# Editing an antibody Fv against an ascorbate-specific EIIA component

A phenylalanine on a helix, directly beside a glutamate, marks the site on the ascorbate-specific PTS system EIIA component of Helcococcus where this antibody Fv is modelled to bind. All structures and binding changes described here are computational predictions, not experimental observations.

Target sequence: MDITKIIKKENISIIDKKLNWKEAIRLAASPLVEQGYVEKRYPEEIIKNTLEFGPYYILVEDVAFLHVRPEQGVISDQIGILLNKIPVSFSKGDKSKDVKLFITFAAECSENHLEIMQLLAEILGDEDKIKSLLDSVDENEIYNLITNF

Starting design: VH: EVQLQESGPSLVKPSQTLSLTCSVTGDSDSDKALSWIRKFPGNKLEYMGYITSDGSTEYHPSLKSRISITRDTSKNQHYLQLSSVTTEDTATYYCANLPDGYWGEGTLVTVSA VL: DIVLTQSPATLSVTPGDSVSLSCRASQSIFRALHWYQQKSHESPRLLIKYAKTLESGIPSRFSGSGSGTDFTLSINSVETEDFGMYFCQQSLNPKFTFGGGTKLEIK

Predicted starting complex, target first:
Amino acid sequence: MDITKIIKKENISIIDKKLNWKEAIRLAASPLVEQGYVEKRYPEEIIKNTLEFGPYYILVEDVAFLHVRPEQGVISDQIGILLNKIPVSFSKGDKSKDVKLFITFAAECSENHLEIMQLLAEILGDEDKIKSLLDSVDENEIYNLITNF
Amino acid sequence: EVQLQESGPSLVKPSQTLSLTCSVTGDSDSDKALSWIRKFPGNKLEYMGYITSDGSTEYHPSLKSRISITRDTSKNQHYLQLSSVTTEDTATYYCANLPDGYWGEGTLVTVSA
Amino acid sequence: DIVLTQSPATLSVTPGDSVSLSCRASQSIFRALHWYQQKSHESPRLLIKYAKTLESGIPSRFSGSGSGTDFTLSINSVETEDFGMYFCQQSLNPKFTFGGGTKLEIK
């Protein structure tokens, strides 16, 4: 799968805002909702999963991989990225669940879901790249780091 | 803080339905999904399935035709039913809140004629 | 589904030895790997969450490492209380499956 076909510069944002985790999920998913890659219920399905299972999608320090199953509101494959310079707390008293980088991905089917996860694992398996992403001040820099692996 | 306690019969005959209850204290009924796990005599763990606060379930594929997980929010109880049991279903059964790492004490169920 | 393969199945050691237990995932699970200890007649006890984070109250002789597909639980200077079963569990997706376990026993 070619990542450049499922990520757009317009769906990458850098902010510096104090948000609770529900607000952060909604904001991280909003470009995909507005552009029609996912249904309006998509961020609420992520919130529901978080309430049920905890923030299991915090798979790399400071990084959340927001997603749901394709049948829970996905229309077409897409990735959105939100970097918040102020960490978002997902569990009071547990800083290991603070998140700055939100990678929201929508997959049309289970096969694409697995492919996107494996691609992200290859890209984000580099600790230096993660540090560069977290330190970014320019959305173009984020795009280049993700697409030039 | 969450406390989990399994209860039910310790002996079940083959072909019958195994029925267990998990009582939850110190937890909100709308909080998190509850899972059932069993440990066989050889010390192997098997994830059986979960139920969410709104009643949605997911089951291990090998058990899907025989398993039912339900809940009663007014009693803070969750139920496991496993039908058509055989001696291979002999195990210690646990309920658990896996995201937070809380487990019940477990209950040994022996399936024997 | 995600399969977790633990090795060795049994590890026989003398107290004071240092040991490493392996867990391998069938696909990348990033750091979403947790380690449990279960002694005879006890419920499983969470030792390490997210590959390397030691749970509160767990002795510092326990440590975890790895990410992606290959994970290790290490015990520096095994004590007599450490004998029992060790298993890994993944949390990449809500069907949180377990490895087959490693039995740590006295030699």
């Amino acid at each position: 799968m070619d990542i450049t076909k499922i990520i757009k510069k317009e769906n990458i944002s850098i902010i510096d805002k104090k948000l609770n985790w529900k607000e952060a999920i909604r904001l991280a998913a909003s470009p995909l909702v507005e552009q029609g890659y996912v249904e309006k219920r998509y961020p609420e399905e992520i919130i529901k999963n978080t309430l049920e299972f905890g923030p299991y999608y915090i798979l790399v320090e400071d990084v959340a991989f927001l997603h749901v199953r394709p049948e829970q509101g996905v229309i077409s494959d897409q990735i959105g990225i939100l970097l918040n310079k102020i960490p978002v707390s997902f569990s009071k008293g547990d800083k290991s669940k603070d998140v700055k980088l939100f990678i929201t991905f929508a997959a049309e089917c289970s096969e694409n879901h697995l492919e996107i996860m494996q691609l992200l694992a290859e890209i984000l398996g580099d600790e230096d790249k993660i540090k560069s992403l977290l330190d970014s001040v320019d959305e173009n820099e984020i795009y280049n780091l993700i697409t030039n692996f | 803080e969450v406390q989990l306690q399994e209860s039910g019969p310790s002996l079940v005959k083959p072909s019958q339905t195994l029925s267990l209850t998990c009582s939850v204290t110190g937890d909100s009924d709308s909080d998190k999904a509850l899972s059932w796990i069993r440990k066989f005599p050889g010390n192997k763990l098997e994830y059986m399935g979960y139920i969410t606060s709104d009643g949605s379930t997911e089951y291990h594929p090998s058990l899907k035709s025989r398993i039912s997980i339900t809940r009663d929010t007014s009693k803070n109880q969750h139920y496991l039913q496993l039908s058509s049991v055989t001696t291979e279903d002999t195990a210690t059964y646990y309920c658990a809140n896996l995201p937070d790492g809380y487990w019940g004490e477990g209950t040994l169920v022996t399936v024997s004629a | 589904d995600i399969v977790l393969t633990q090795s060795p199945a049994t590890l026989s050691v003398t107290p004071g030895d240092s040991v490493s237990l392996s867990c391998r995932a069938s696909q990348s699970i990033f750091r979403a790997l947790h380690w449990y200890q279960q002694k005879s007649h006890e419920s499983p006890r969470l030792l390490i969450k997210y590959a390397k984070t030691l749970e509160s109250g767990i002795p510092s002789r326990f440590s975890g490492s790895g990410s992606g597909t290959d994970f290790t639980l290490s015990i520096n200077s095994v004590e007599t209380e450490d004998f029992g079963m060790y298993f890994c569990q993944q949390s990449l997706n809500p069907k949180f499956t377990f490895g087959g376990g490693t039995k740590l026993e006295i030699k």

Binder residues carry the label VH or VL, and unlabelled residues belong to the target. Numbering is sequential along each chain and follows no antibody scheme.

In the starting design, VH loops surround the helical pair, Glu52 and Phe53, while VL Phe30 rests in a hydrophobic patch that includes Leu59, Phe65 and Met117. Each variant is built on and compared with the template, the best design so far, which is initially the starting design.

## 1. VH Y50K and VL S28D

VH Tyr50 in CDR-H2 lies against Phe53, and VL Ser28 in CDR-L1 grazes Gln118 and Ala121. Replacing them with lysine and aspartate gives a large predicted loss, and the template stays. The variant cannot be placed reliably on the target. Losing an aromatic partner for Phe53 is a plausible cause, but the effects of the two edits cannot be separated.

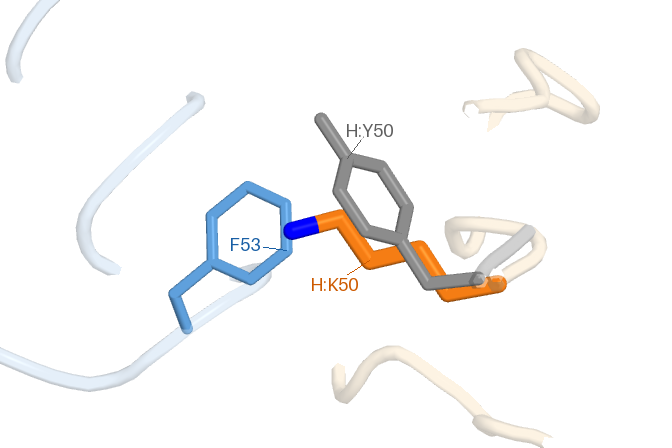
VH Y50K overlaid on the template pose near Phe53, with the old side chain gray, the new one orange and the target's residue blue. These views use one predicted model apiece and draw its polar contacts as dashes; a bond that most other predictions lack is treated as absent in the text.

## 2. VH D54I

Isoleucine replaces VH Asp54, which forms a salt bridge from CDR-H2 to Lys48. Computed binding goes down, and the edit is dropped. The isoleucine only brushes Glu52, the bridge is gone, and VL Phe30 loses contact with Val60. The cost may come from placing a branched hydrophobic group in charged surroundings, more than from the missing bridge itself.

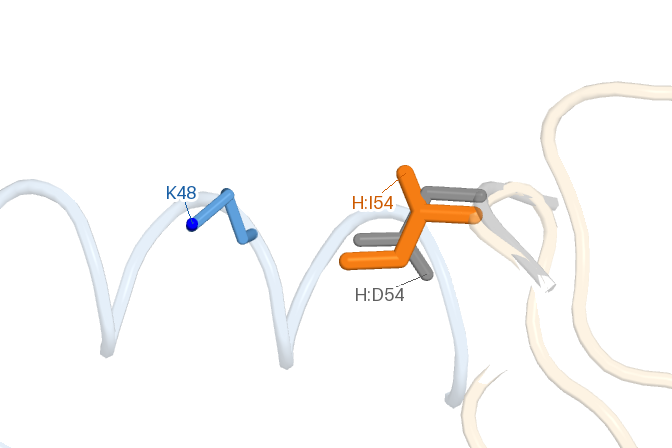
VH D54I with target Lys48.

## 3. VH D54E

The same partner of Lys48 becomes glutamate, keeping its charge and gaining a methylene group. This is predicted to be harmless, without displacing the template. VH Glu54 retains the salt bridge and also lies along the lysine, suggesting that this flexible target side chain accommodates either length of acid.

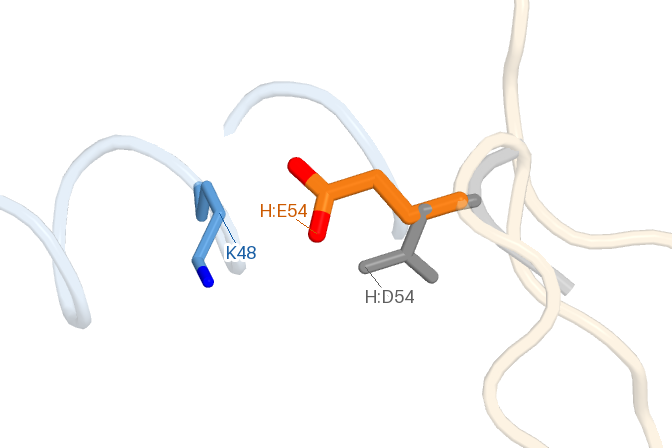
VH D54E with target Lys48.

## 4. VL Y50M

Methionine replaces VL Tyr50 in CDR-L2, which makes glancing contact with Pro55, Tyr56, Ile58 and Lys97. Computed binding is about the same, and the tyrosine is kept. The methionine settles against Leu59, VL Arg31 gains a salt bridge to Glu127, and VL Phe30 loses Val60. These changes may offset one another, or each may matter little.

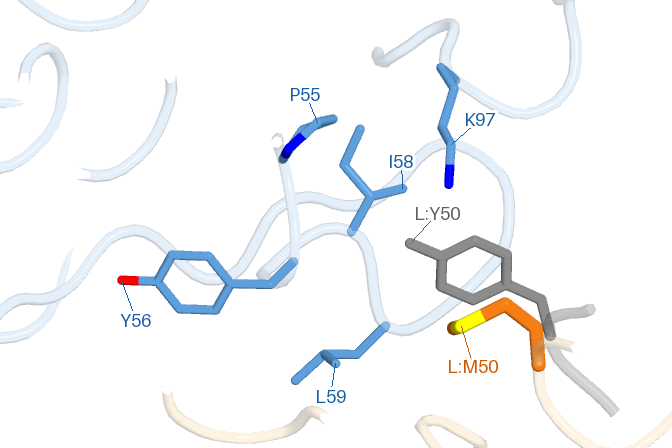
VL Y50M with target Pro55, Tyr56, Ile58, Leu59 and Lys97.

## 5. VH A33T

VH Ala33 in CDR-H1 touches Phe53, and its backbone forms hydrogen bonds to both the backbone and the side chain of Glu52. Threonine here is predicted to impair binding and is not adopted. It still meets Phe53, but now bonds to Glu52 through its hydroxyl instead of its backbone. The larger, branched side chain probably disturbs the close fit of the loop against the helix.

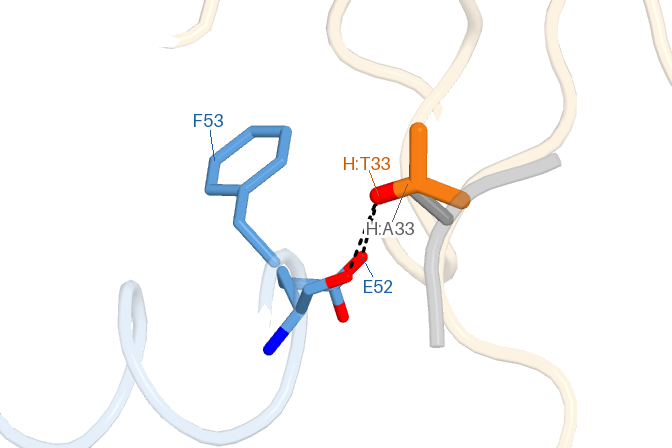
VH A33T with target Glu52 and Phe53.

## 6. VL A32L

Leucine replaces VL Ala32, a CDR-L1 residue that only just reaches Leu59. The result is a predicted loss, so the alanine stays. The leucine contacts Tyr56 and Leu59, and VL Phe30 gains Leu124, but VL Leu92 comes away from Leu59. The added bulk may rearrange existing packing instead of filling an empty space.

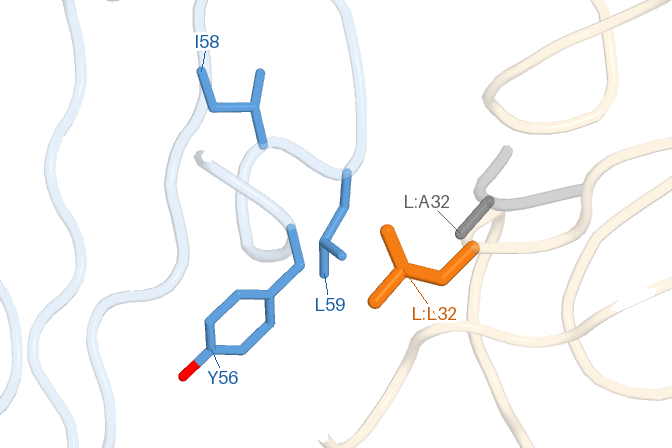
VL A32L with target Tyr56, Ile58 and Leu59.

## 7. VL R31Y

VL Arg31 in CDR-L1 lies against Leu59 and Val60, donates hydrogen bonds to the backbones of Ile58 and Ser96, and pairs its own backbone with that of Leu59. Exchanging it for tyrosine is predicted to be harmful, and the template stands. The ring preserves the packing but none of these hydrogen bonds, which likely explains the loss. A salt bridge that appears between VH Glu58 and Arg69 does not make up for it.

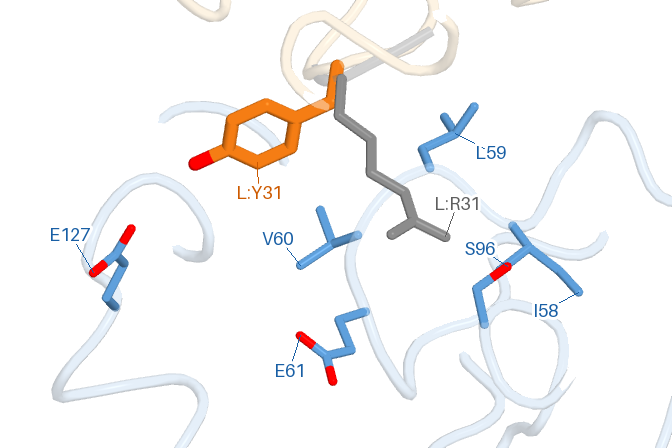
VL R31Y with target Ile58, Leu59, Val60 and Ser96.

## 8. VH D31L

Leucine replaces VH Asp31, which skims Leu51 and Glu52 from CDR-H1. Predicted binding is essentially unchanged, and the edit is not carried forward. The leucine finds no lasting partner, consistent with a peripheral position. Elsewhere, VH Glu58 pairs with Arg69 but approaches Glu71, VL Arg31 nears the similarly charged Lys97, and VH Ala33 loses its bond to the Glu52 backbone.

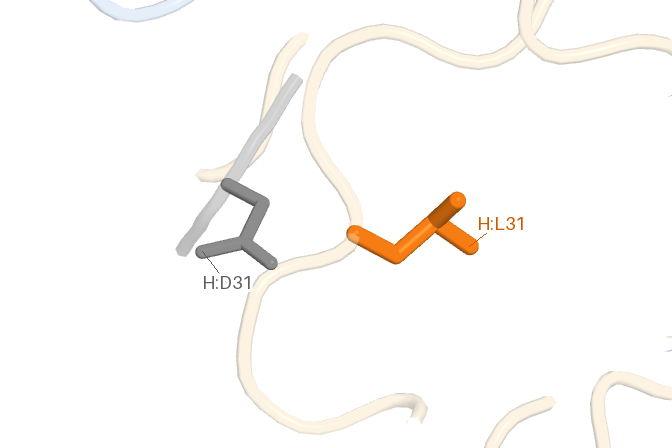
VH D31L, with the old binder overlaid on the new pose and no target residue close enough to draw.

## 9. VH A33K and VL R31M

Lysine replaces VH Ala33 beside Glu52 and Phe53, while methionine replaces VL Arg31 at the Ile58 to Val60 loop. Computed binding goes down sharply, and both edits are discarded. No dependable bound structure emerges. Lysine may crowd the helix, and methionine cannot donate the side-chain hydrogen bonds of arginine, but the share of each edit is unknown.

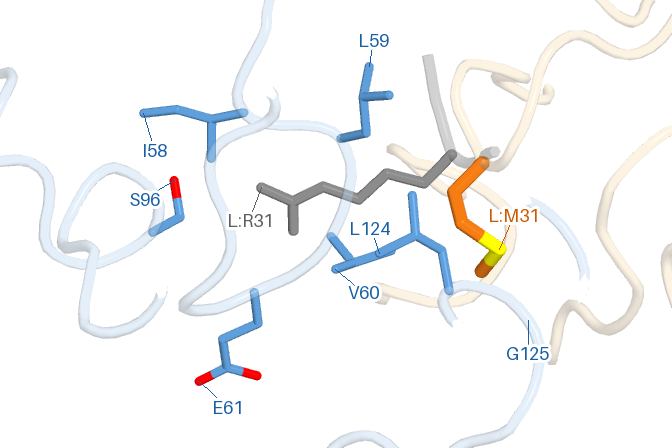
VL R31M with target Ile58, Leu59, Val60 and Ser96.

## 10. VH D31E and VH D54S

This variant lengthens VH Asp31, at the fringe of Leu51 and Glu52, and turns VH Asp54, the partner of Lys48, into serine. The pair is predicted to be harmless, and the template is unchanged. Both new residues touch Glu52 only lightly. The Lys48 bridge therefore seems dispensable, at least in this combination, and a small polar side chain may suit VH position 54 better than isoleucine does.

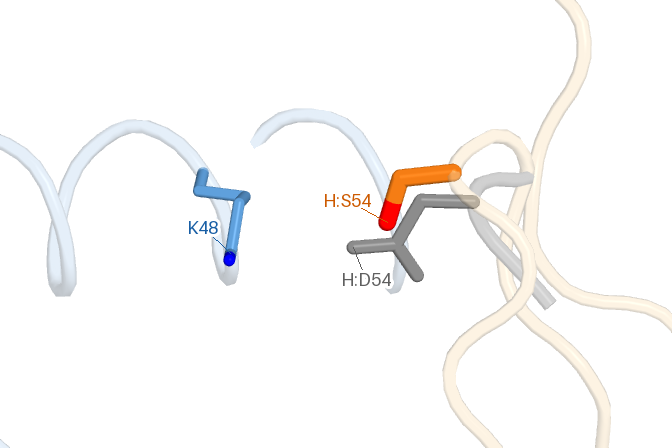
VH D54S with target Lys48.

## 11. VH A33D

Aspartate takes the place of VH Ala33, against Glu52 and Phe53. The edit is predicted to impair binding severely and is rejected. The complex is too uncertain for contacts to be assigned. A carboxylate here would probably repel Glu52 and be poorly solvated beside Phe53, while adding bulk where even threonine appears to fit badly.

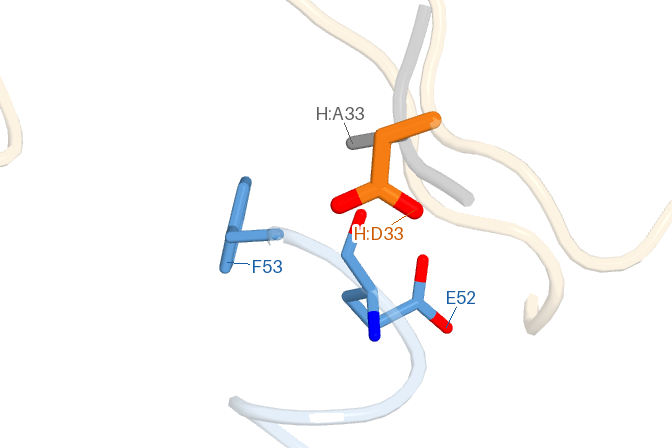
VH A33D overlaid on the template pose, with target Glu52 and Phe53.

## 12. VH K32E

VH Lys32 in CDR-H1 rests against Glu52, and glutamate reverses its charge. A large predicted loss follows, so the lysine remains. With no trustworthy pose to inspect, the simplest inference is repulsion between the new acid and Glu52.

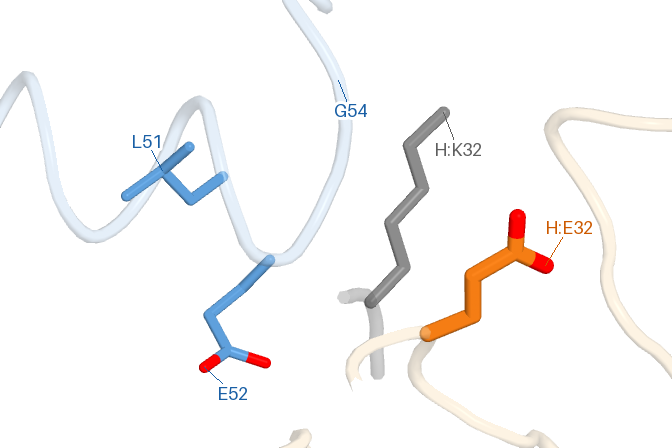
VH K32E overlaid on the template pose, with target Leu51, Glu52 and Gly54.

## 13. VH K32N

The same lysine beside Glu52 becomes a neutral asparagine. Computed binding holds roughly level, and the template is retained. The shorter side chain makes only marginal contact with Leu51 and Glu52. Together with variant 12, this suggests that avoiding a negative charge here matters more than supplying a positive one.

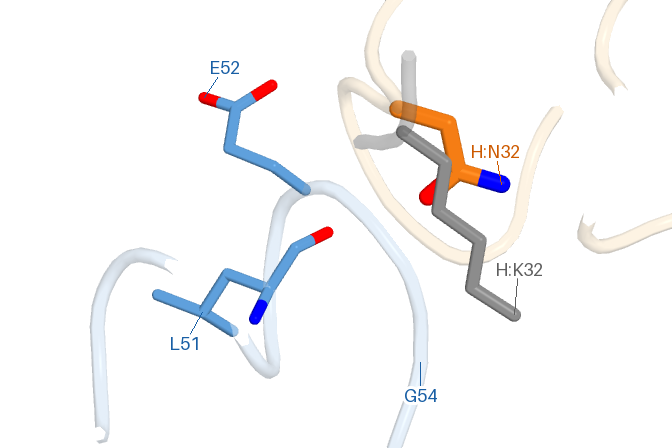
VH K32N with target Leu51, Glu52 and Gly54.

## 14. VH A33Q and VL S91Y

Glutamine replaces VH Ala33 at Glu52 and Phe53, and tyrosine replaces VL Ser91, which brushes Tyr56 from CDR-L3. The combination is predicted to be harmful and is set aside. VL Tyr91 meets Tyr56 and bonds to the Phe53 backbone. VH Gln33 contacts both helical residues but lacks the bond to the Glu52 backbone, and VH Lys32 leaves Glu52. Crowding at VH position 33 would fit the earlier variants, although the tyrosine could also contribute.

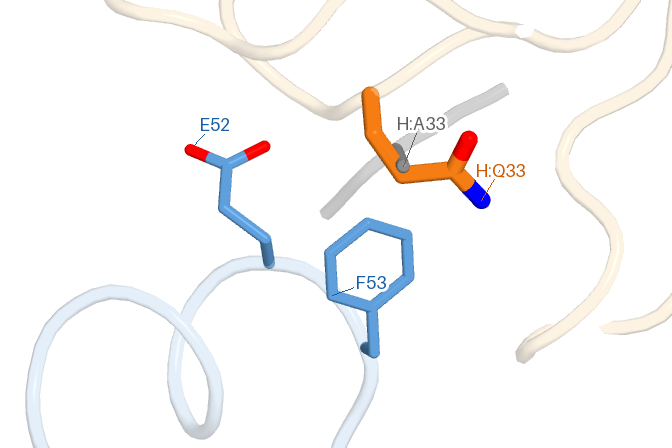
VH A33Q with target Glu52 and Phe53.

## 15. VH S56D and VH E58D

VH Ser56 and VH Glu58 in CDR-H2, neither in persistent contact with the target, both become aspartate. Computed binding goes up, and this variant becomes the template. VH Asp56 forms a salt bridge with Arg69, which VH Asp58 also touches lightly. Engaging this arginine is the likely benefit, though neither edit is tested alone.

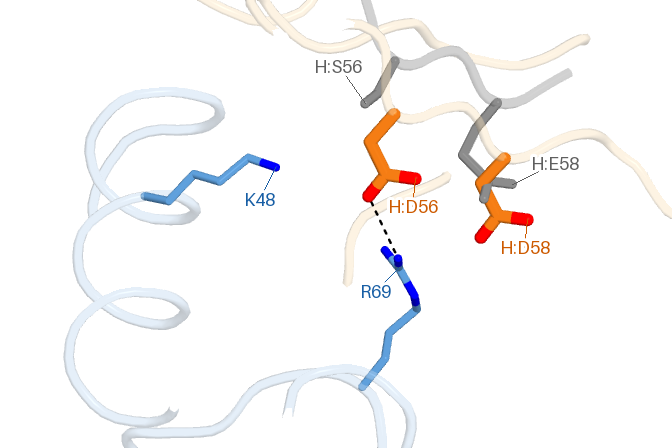
VH S56D and VH E58D with target Lys48 and Arg69.

## 16. VL Q27I

Isoleucine replaces VL Gln27, which lies against Leu114 from CDR-L1. The edit is predicted to be helpful and joins the template. The isoleucine itself only grazes Leu114 and Gln118, but VL Ile2 now meets Leu114, and VH Asp58 forms a salt bridge with Arg69. A more hydrophobic surface may suit Leu114, although the edited residue's own contacts do not explain the gain.

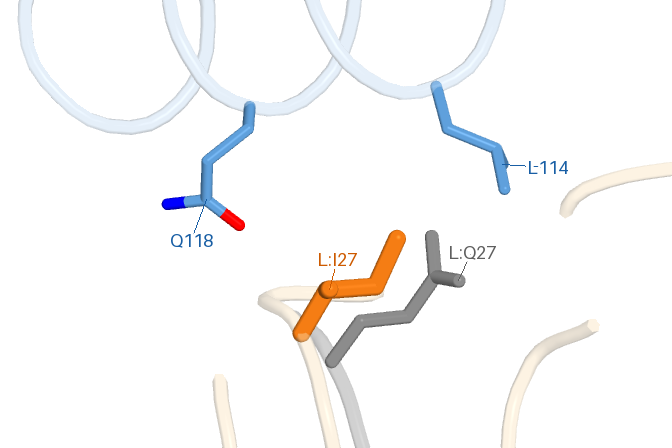
VL Q27I with target Leu114 and Gln118.

## 17. VL P94L

VL Pro94 in CDR-L3 sits against Phe53 and Tyr56. Changing it to leucine is predicted to improve binding, and the edit is kept. The leucine has the same aromatic partners. VL Ile27 gains contact with Gln118, while VL Ile2 leaves Leu114 and VL Leu92 loses both Leu59 and a backbone hydrogen bond to His67. Leucine may fit the rings more closely or relax the loop, but the contacts alone do not settle the reason.

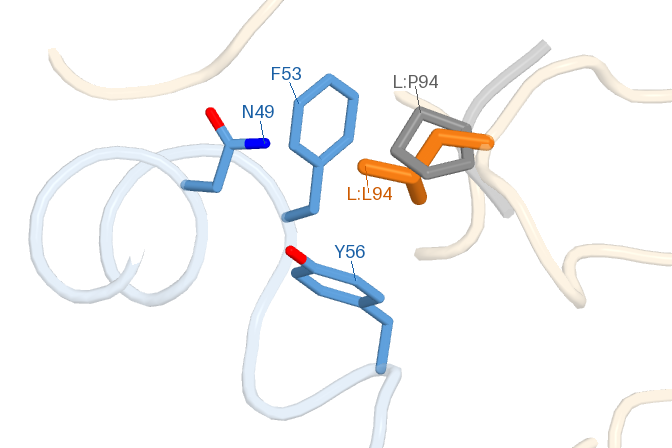
VL P94L with target Asn49, Phe53 and Tyr56.

## The final design and what the target favors

Variant 17 is the best design overall. It carries VH S56D, VH E58D, VL Q27I and VL P94L, which together give a large predicted gain over the start and a confidently modelled interface.

Final design: VH: EVQLQESGPSLVKPSQTLSLTCSVTGDSDSDKALSWIRKFPGNKLEYMGYITSDGDTDYHPSLKSRISITRDTSKNQHYLQLSSVTTEDTATYYCANLPDGYWGEGTLVTVSA VL: DIVLTQSPATLSVTPGDSVSLSCRASISIFRALHWYQQKSHESPRLLIKYAKTLESGIPSRFSGSGSGTDFTLSINSVETEDFGMYFCQQSLNLKFTFGGGTKLEIK

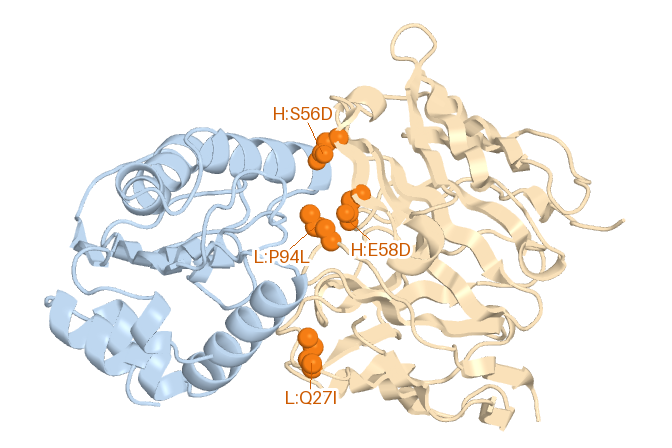
The whole final complex, with the target pale blue, the binder pale orange and the side chains that differ from the start as orange spheres.

The predictions favor a close, uncrowded fit around Glu52 and Phe53. Glu52 takes hydrogen bonds from VH Ser53 and the backbone of VH Ala33, where a small side chain appears best. Phe53 is enclosed by aromatic and aliphatic groups from VH Tyr50, VH Pro99, VL Leu94 and VL Phe96, with leucine preferred to proline at VL position 94.

Around this core, the predictions favor the aspartate pair at VH positions 56 and 58 facing Arg69, isoleucine at VL position 27 near Leu114, and arginine at VL position 31 to bond with the Ile58 backbone. VL Phe30 occupies the hydrophobic patch, although no variant tests it. VH position 31 and VL position 50 tolerate the edits tried, and VH position 54 appears to accept an acid or a small polar residue.

The predictions argue against acids at VH positions 32 and 33, added bulk at VH position 33 or VL position 32, and a branched hydrophobic residue at VH position 54.